# Side-chain swaps in a minibinder against an MqsA family antitoxin

The target is a type II toxin-antitoxin system MqsA family antitoxin from Candidatus Accumulibacter.

Target sequence: MKCPICRHGETRPGAVTVPLECGGMTIVFREVPALVCENCGEAFHDEAVTASLLKQAEQAAAAGVEIDVRRFAVAA

Starting binder: QHPSKPLFSTREIIKFLTMKQKLKKVSTREEIKEIMKEFIRELGAPPEEVLKQFSGFMSPDKKEIFEEVVEEMQ

Predicted starting complex, target first:
């Protein structure tokens, strides 16, 4: 797919690290599936990955997590 | 409805979560609307497209307010 940001590169399947902040908590997800632009490096996630990131970040904040680093997995 | 699945840049996801956290700290409809307007401005995309992209991640009450904000920004 042509990169919607730079409009020059093709996006390719890859994995990226996604840092999120939620309620004073920081959580870093390693190895998050993405389409990564080979020209500008922007990363894009589908709806399922996005939903999982948001859900896990909010759940961790509600559970009182202050700082966490975890390998990404789609929540069941 | 959509001929292809939507994509979300990492930057957009970060900004959306930031907006949701700010919403937890306010109680008035006017404060909520201002935070939502700021989010839409930060994305730099047409308000209607932002609604289409992110409405599925909002609670029904926040989605209703977001729809009103989008109409006001048209």
């Amino acid at each position: 797919m042509k990169c919607p940001i730079c409009r020059h590169g093709e996006t390719r399947p890859g994995a990226v690290t996604v840092p999120l902040e939620c309620g004073g908590m920081t959580i870093v997800f390693r190895e998050v599936p993405a389409l990564v632009c080979e020209n500008c490096g922007e990363a894009f996630h589908d709806e399922a990955v996005t939903a999982s990131l948001l859900k896990q970040a909010e759940q961790a904040a509600a559970a009182g997590v202050e700082i966490d680093v975890r390998r990404f997995a789609v929540a069941a | 409805q959509h001929p292809s699945k939507p994509l979300f840049s990492t930057r957009e996801i970060i900004k959306f979560l930031t907006m949701k956290q700010k919403l937890k700290k306010v109680s008035t409809r006017e404060e909520i609307k201002e935070i939502m307007k700021e989010f839409i401005r930060e994305l730099g995309a047409p308000p209607e497209e932002v609604l289409k992209q992110f409405s599925g991640f909002m609670s029904p009450d926040k989605k209703e307010i977001f729809e009103e904000v989008v109409e006001e920004m048209q």

All structures and binding outcomes here are predictions from computed models, not measurements.

## Ile14Gln

Q: Ile14, in the binder's first helix, only grazes target Pro19 and Leu20. What does glutamine do here?

A: Predicted affinity increases, and this variant becomes the template, the design on which further swaps are made. Gln14 lies against target Glu21 and hydrogen-bonds to its backbone. The amide probably suits this strand's available polar groups, although binder Thr10 loses its hydrogen bonds.

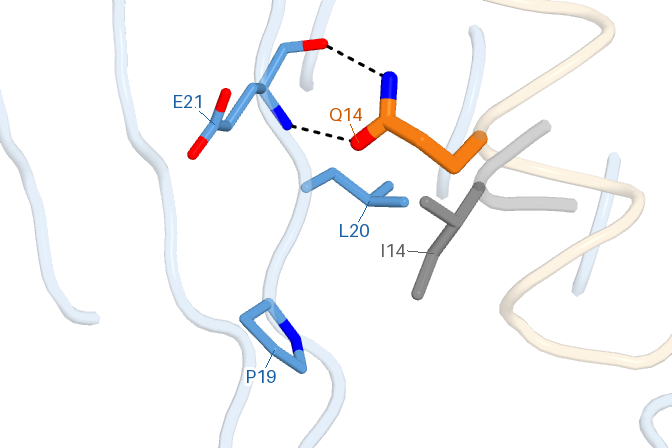
Ile14Gln near target Pro19, Leu20 and Glu21, with the old side chain gray, the new one orange and target residues blue. Dashes in these pictures mark polar contacts in a single prediction; the description keeps to bonds found in a majority of the models.

## Phe8Trp

Q: The binder's loop residue Phe8 rests on target Asp46, Glu47 and Thr50 and makes a backbone hydrogen bond with His45. How does a larger ring fare?

A: The variant is predicted to bind far worse and is dropped. Trp8 keeps the backbone bond and Thr50 but trades Asp46 and Glu47 for Leu54, suggesting that the indole cannot settle where the phenyl ring does.

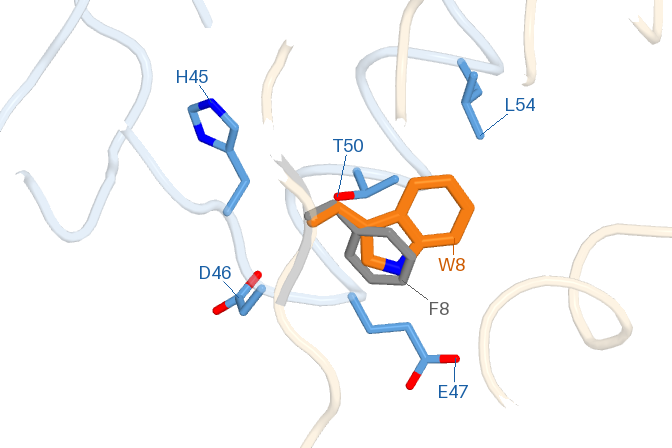
Phe8Trp with target His45, Asp46, Glu47, Thr50 and Leu54.

## Leu7Met

Q: In the same loop, binder Leu7 touches target Met1, Leu35, Phe44 and Asp46. What follows from a swap to methionine?

A: Predicted affinity is essentially unchanged, so the template stays. Met7 exchanges target Met1 for His45 and keeps the rest. This largely hydrophobic patch seems to accept either shape.

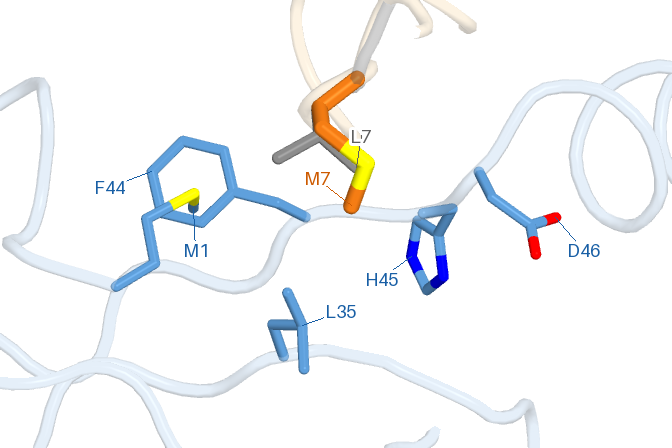
Leu7Met with target Met1, Leu35, Phe44, His45 and Asp46.

## Pro6Val, Ile13Phe and Phe57Met

Q: Binder Pro6 skims target His45 through Glu47, while Ile13 meets Leu20, His45, Thr50 and Leu54. Phe57, in the binder's third helix, covers target Glu47, Thr50, Ala51 and Leu54. What do these swaps do together?

A: They are expected to reduce affinity sharply and are discarded. Val6 remains peripheral, Phe13 trades His45 for Leu53, and Met57 lets go of Glu47 and Ala51. Either of the last two changes could matter, but this variant cannot separate them.

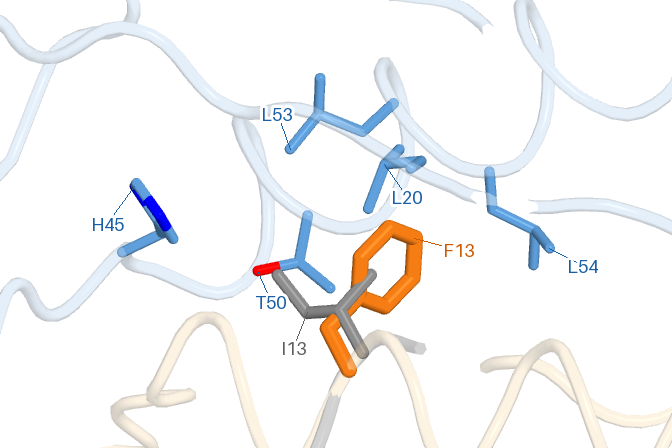
Ile13Phe with target Leu20, His45, Thr50, Leu53 and Leu54.

## Phe8Ala

Q: Binder Phe8 lays its ring across target Asp46, Glu47 and Thr50. What if only a methyl group remains?

A: The swap is predicted to destabilize the complex greatly, and Phe8 stays. Ala8 retains only the backbone bond to target His45, so the ring's fit appears to supply much of this position's value.

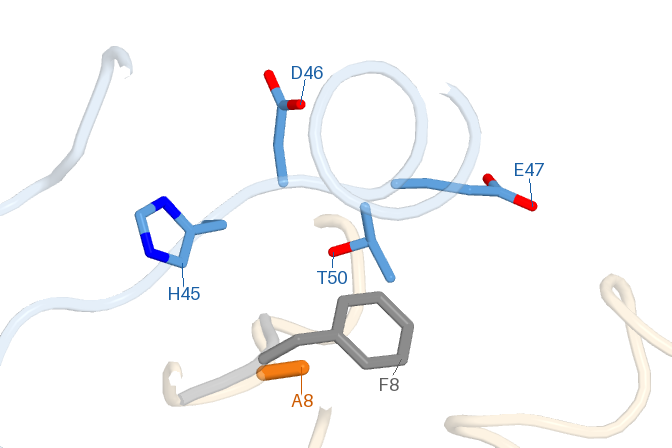
Phe8Ala with target His45, Asp46, Glu47 and Thr50.

## Ile13Phe

Q: Binder Ile13 sits among target Leu20, His45, Thr50 and Leu54. How does phenylalanine do on its own?

A: It ranks far lower and is set aside. Phe13 again gains Leu53 and loses His45, while binder Phe16 and Leu17 both come off target Leu54. The bulky ring probably displaces its neighbours, and it could alone account for the earlier triple swap's decline.

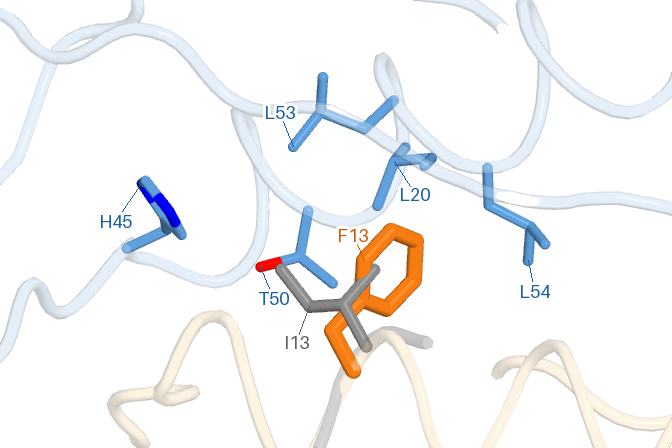
Ile13Phe with target Leu20, His45, Thr50, Leu53 and Leu54.

## Gln14Thr

Q: Binder Gln14 hydrogen-bonds to the backbone of target Glu21. What happens with threonine, which is also polar?

A: Predicted affinity decreases, so Gln14 is retained. Thr14 makes no such bond and merely brushes target Pro19, Leu20 and Glu21. The position apparently needs reach as well as polarity.

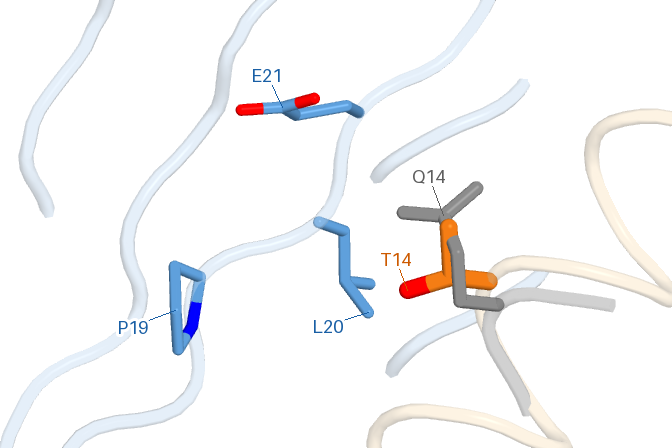
Gln14Thr with target Pro19, Leu20 and Glu21.

## Leu7Phe, Ser9Asp and Thr10Ile

Q: Binder Leu7 occupies the patch around target Leu35, Ser9 leans on Phe44, and Thr10 has only faint contact near Val18. How does this combination compare with the template?

A: It ranks about level and is not adopted. Phe7 keeps leucine's partners, and Ile10 settles against target Val18 and Leu20. Asp9 leaves Phe44 and sits near the like-charged Glu42, so repulsion may offset a hydrophobic gain.

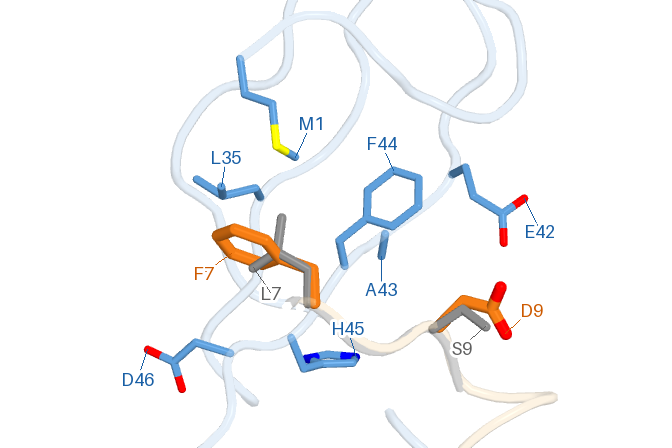
Leu7Phe and Ser9Asp with target residues including Leu35, Glu42 and Phe44.

## Leu7Phe, Thr10Ile and Phe57Leu

Q: Binder Leu7 touches the Leu35 patch of the target, Thr10 hovers near Val18, and Phe57 covers Glu47, Thr50, Ala51 and Leu54. What results from swapping these, with Ser9 left in place?

A: The set is expected to enhance affinity and becomes the new template. Phe7 and Leu57 keep their predecessors' partners, Ile10 engages target Val18, and binder Pro6 now rests on target Glu47. Closer hydrophobic fit is plausible, but no single swap can be credited.

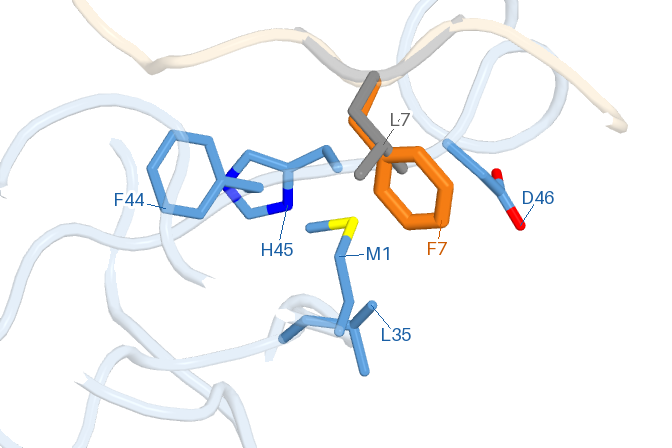
Leu7Phe with target Met1, Leu35, Phe44, His45 and Asp46.

## Pro6Arg, Ile10Thr and Ser55Ala

Q: Binder Pro6 touches target Glu47, Ile10 touches Val18, and Ser55 has no lasting contact with the target. What is the net effect of these swaps?

A: Predicted affinity holds steady, and the template stands. Arg6 forms a salt bridge and a backbone hydrogen bond with Glu47, Thr10 loosens from Val18, and Ala55 stays off the interface. A gain and a loss may cancel, or both may be small.

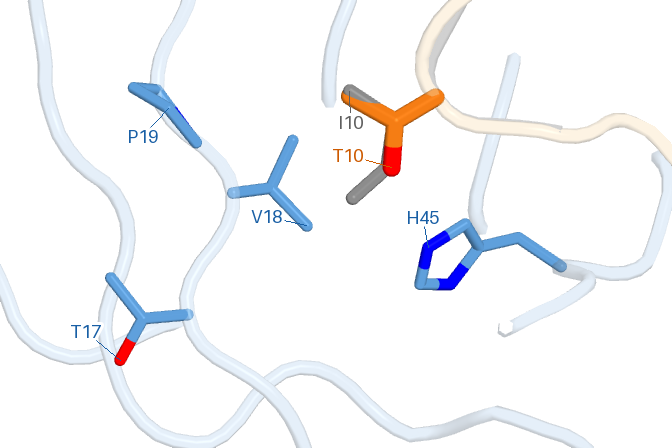
Ile10Thr with target Thr17, Val18, Pro19 and His45.

## Pro6Glu, Phe8Tyr and Ile13Leu

Q: Binder Pro6 and Phe8 both contact target Glu47, and Ile13 lies between His45 and Leu54. How do an acid and two conservative swaps fare?

A: The variant is predicted to bind worse and is left behind. Glu6 drifts from the acidic Glu47, Tyr8 keeps the ring's contacts, and Leu13 trades His45 for Leu53, as Phe13 does. Charge, the added hydroxyl or altered branching could each contribute.

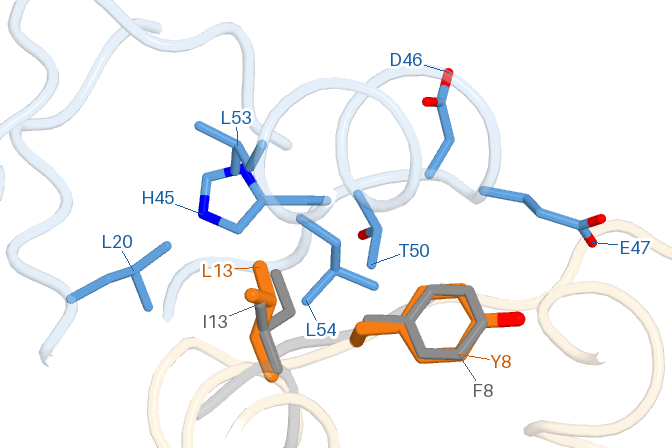
Phe8Tyr and Ile13Leu with target Leu20, His45, Asp46, Glu47, Thr50, Leu53 and Leu54.

## Phe8Gly

Q: Binder Phe8 still spans target Asp46, Glu47 and Thr50 in this template. What does removing its side chain do?

A: Predicted affinity decreases steeply, and the swap is rejected. Gly8 keeps only the backbone bond to target His45, and binder Pro6 slips off Glu47. As with alanine, the missing ring is the likely cause, perhaps compounded by a floppier loop.

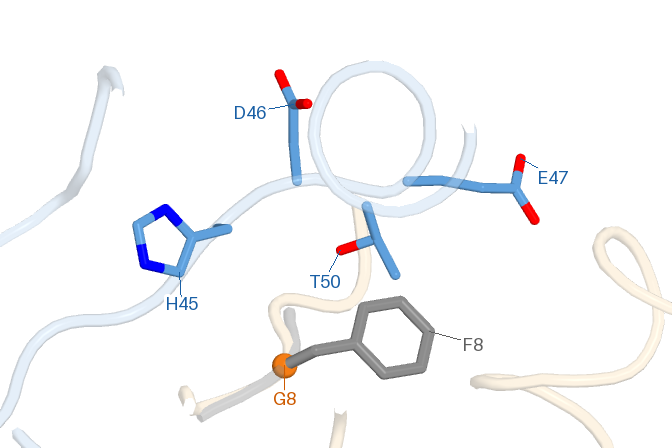
Phe8Gly with target His45, Asp46, Glu47 and Thr50.

## Pro6Val, Ile10Gln and Gln21Val

Q: Binder Pro6, Ile10 and Gln21 touch target Glu47, Val18 and Cys22, respectively. Where does this variant rank?

A: It ranks roughly the same, leaving the template in place. Val6 holds Glu47, Gln10 replaces the Val18 contact with a hydrogen bond to the backbone of target Pro19, and Val21 hardly reaches Cys22. These positions seem tolerant, though opposing effects could be hidden.

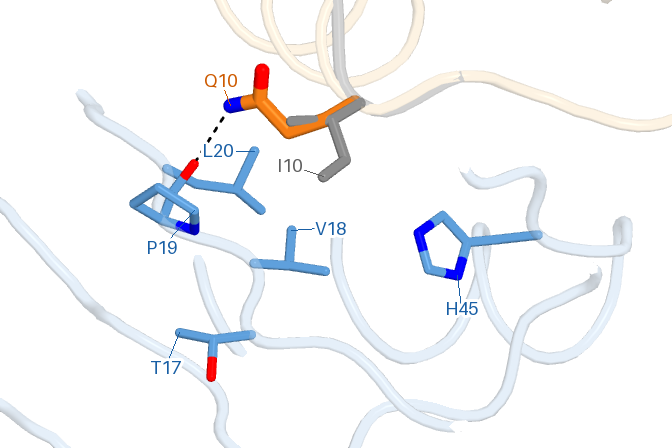
Ile10Gln with target Thr17, Val18, Pro19, Leu20 and His45.

## Phe7Ile, Phe8Thr and Lys20Glu

Q: Binder Phe7 and Phe8 cover the target around Phe44 and Asp46, and Lys20 forms a salt bridge with target Glu58. What comes of smaller loop residues and a reversed charge?

A: Together they are predicted to destabilize the complex severely, so none is kept. Ile7 loses Leu35 and Asp46, Thr8 keeps only its backbone bond, and Glu20 faces a like charge in Glu58. Lost packing and repulsion probably add up, in unknown shares.

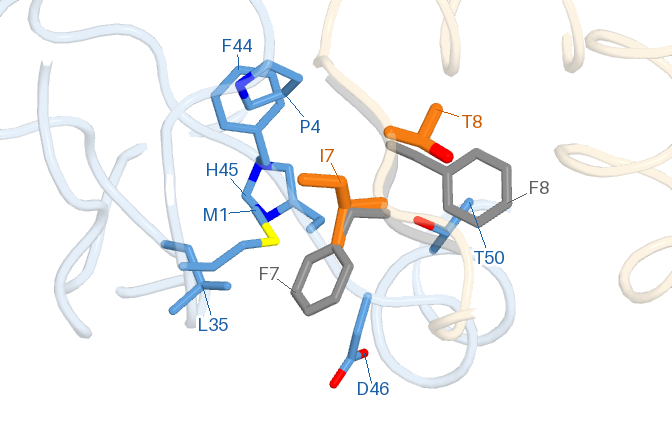
Phe7Ile and Phe8Thr with target residues including Met1, Leu35, Phe44, Asp46 and Thr50.

## Phe8Leu, Leu17Val and Gln21His

Q: Binder Phe8 sits on target Asp46, Glu47 and Thr50. Binder Leu17 reaches target Leu20, Cys22, Leu54 and Glu58, and Gln21 adjoins Cys22. How does replacing all three turn out?

A: The variant ranks much lower and is not carried forward. Leu8 loses the ring's contacts, Val17 keeps only Cys22, and His21 adds target Gly23. The smaller side chains at 8 and 17 likely leave gaps, though neither is isolated here.

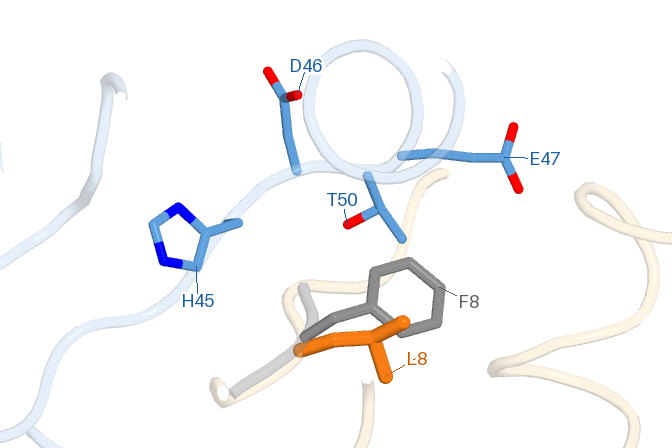
Phe8Leu with target His45, Asp46, Glu47 and Thr50.

## Lys20Met, Gln21Met and Leu57Phe

Q: Binder Lys20 pairs with target Glu58, Gln21 touches Cys22, and Leu57 lies along the helix from Glu47 to Leu54. What do two methionines and a restored phenylalanine do?

A: They are expected to reduce affinity, and the template is kept. Met20 cannot form the salt bridge, while Met21 and Phe57 retain the same partners. The lost charge pair is a plausible cause, but undoing Phe57Leu may also count.

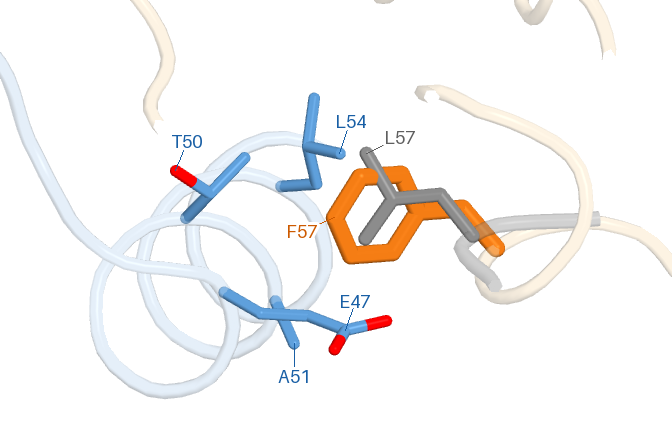
Leu57Phe with target Glu47, Thr50, Ala51 and Leu54.

## The resulting design

The best design carries Leu7Phe, Thr10Ile, Ile14Gln and Phe57Leu. It is predicted to bind far better than the starting binder, and its interface is modelled with confidence.

Final sequence: QHPSKPFFSIREIQKFLTMKQKLKKVSTREEIKEIMKEFIRELGAPPEEVLKQFSGLMSPDKKEIFEEVVEEMQ

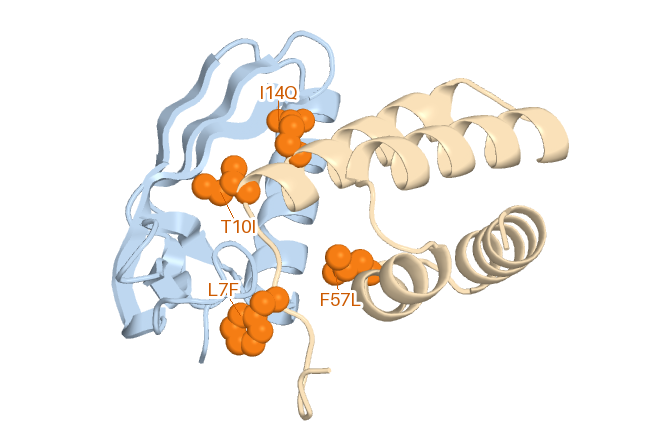
The whole final complex, with the target pale blue, the binder pale orange and side chains that differ from the start as orange spheres.

## What the predictions favor

The clearest preferences are binder Phe8, fitted against target Asp46, Glu47 and Thr50, and binder Ile13, between target His45 and the leucines at 20 and 54. At binder position 14, the models favor a long polar side chain such as glutamine that reaches the backbone of target Glu21.

Evidence from combined swaps supports binder Leu17 near target Leu20 and Leu54, Lys20 opposite Glu58, and leucine at 57 against the target helix. Binder position 7 suits a sizeable hydrophobic residue, while 6, 10 and 21 appear more flexible.

The predictions argue against shrinking Phe8 or enlarging it to tryptophan, against phenylalanine at 13, and against a short side chain at 14. More tentatively, they discourage acidic binder residues at 6, 9 and 20, which face target Glu47, Glu42 and Glu58.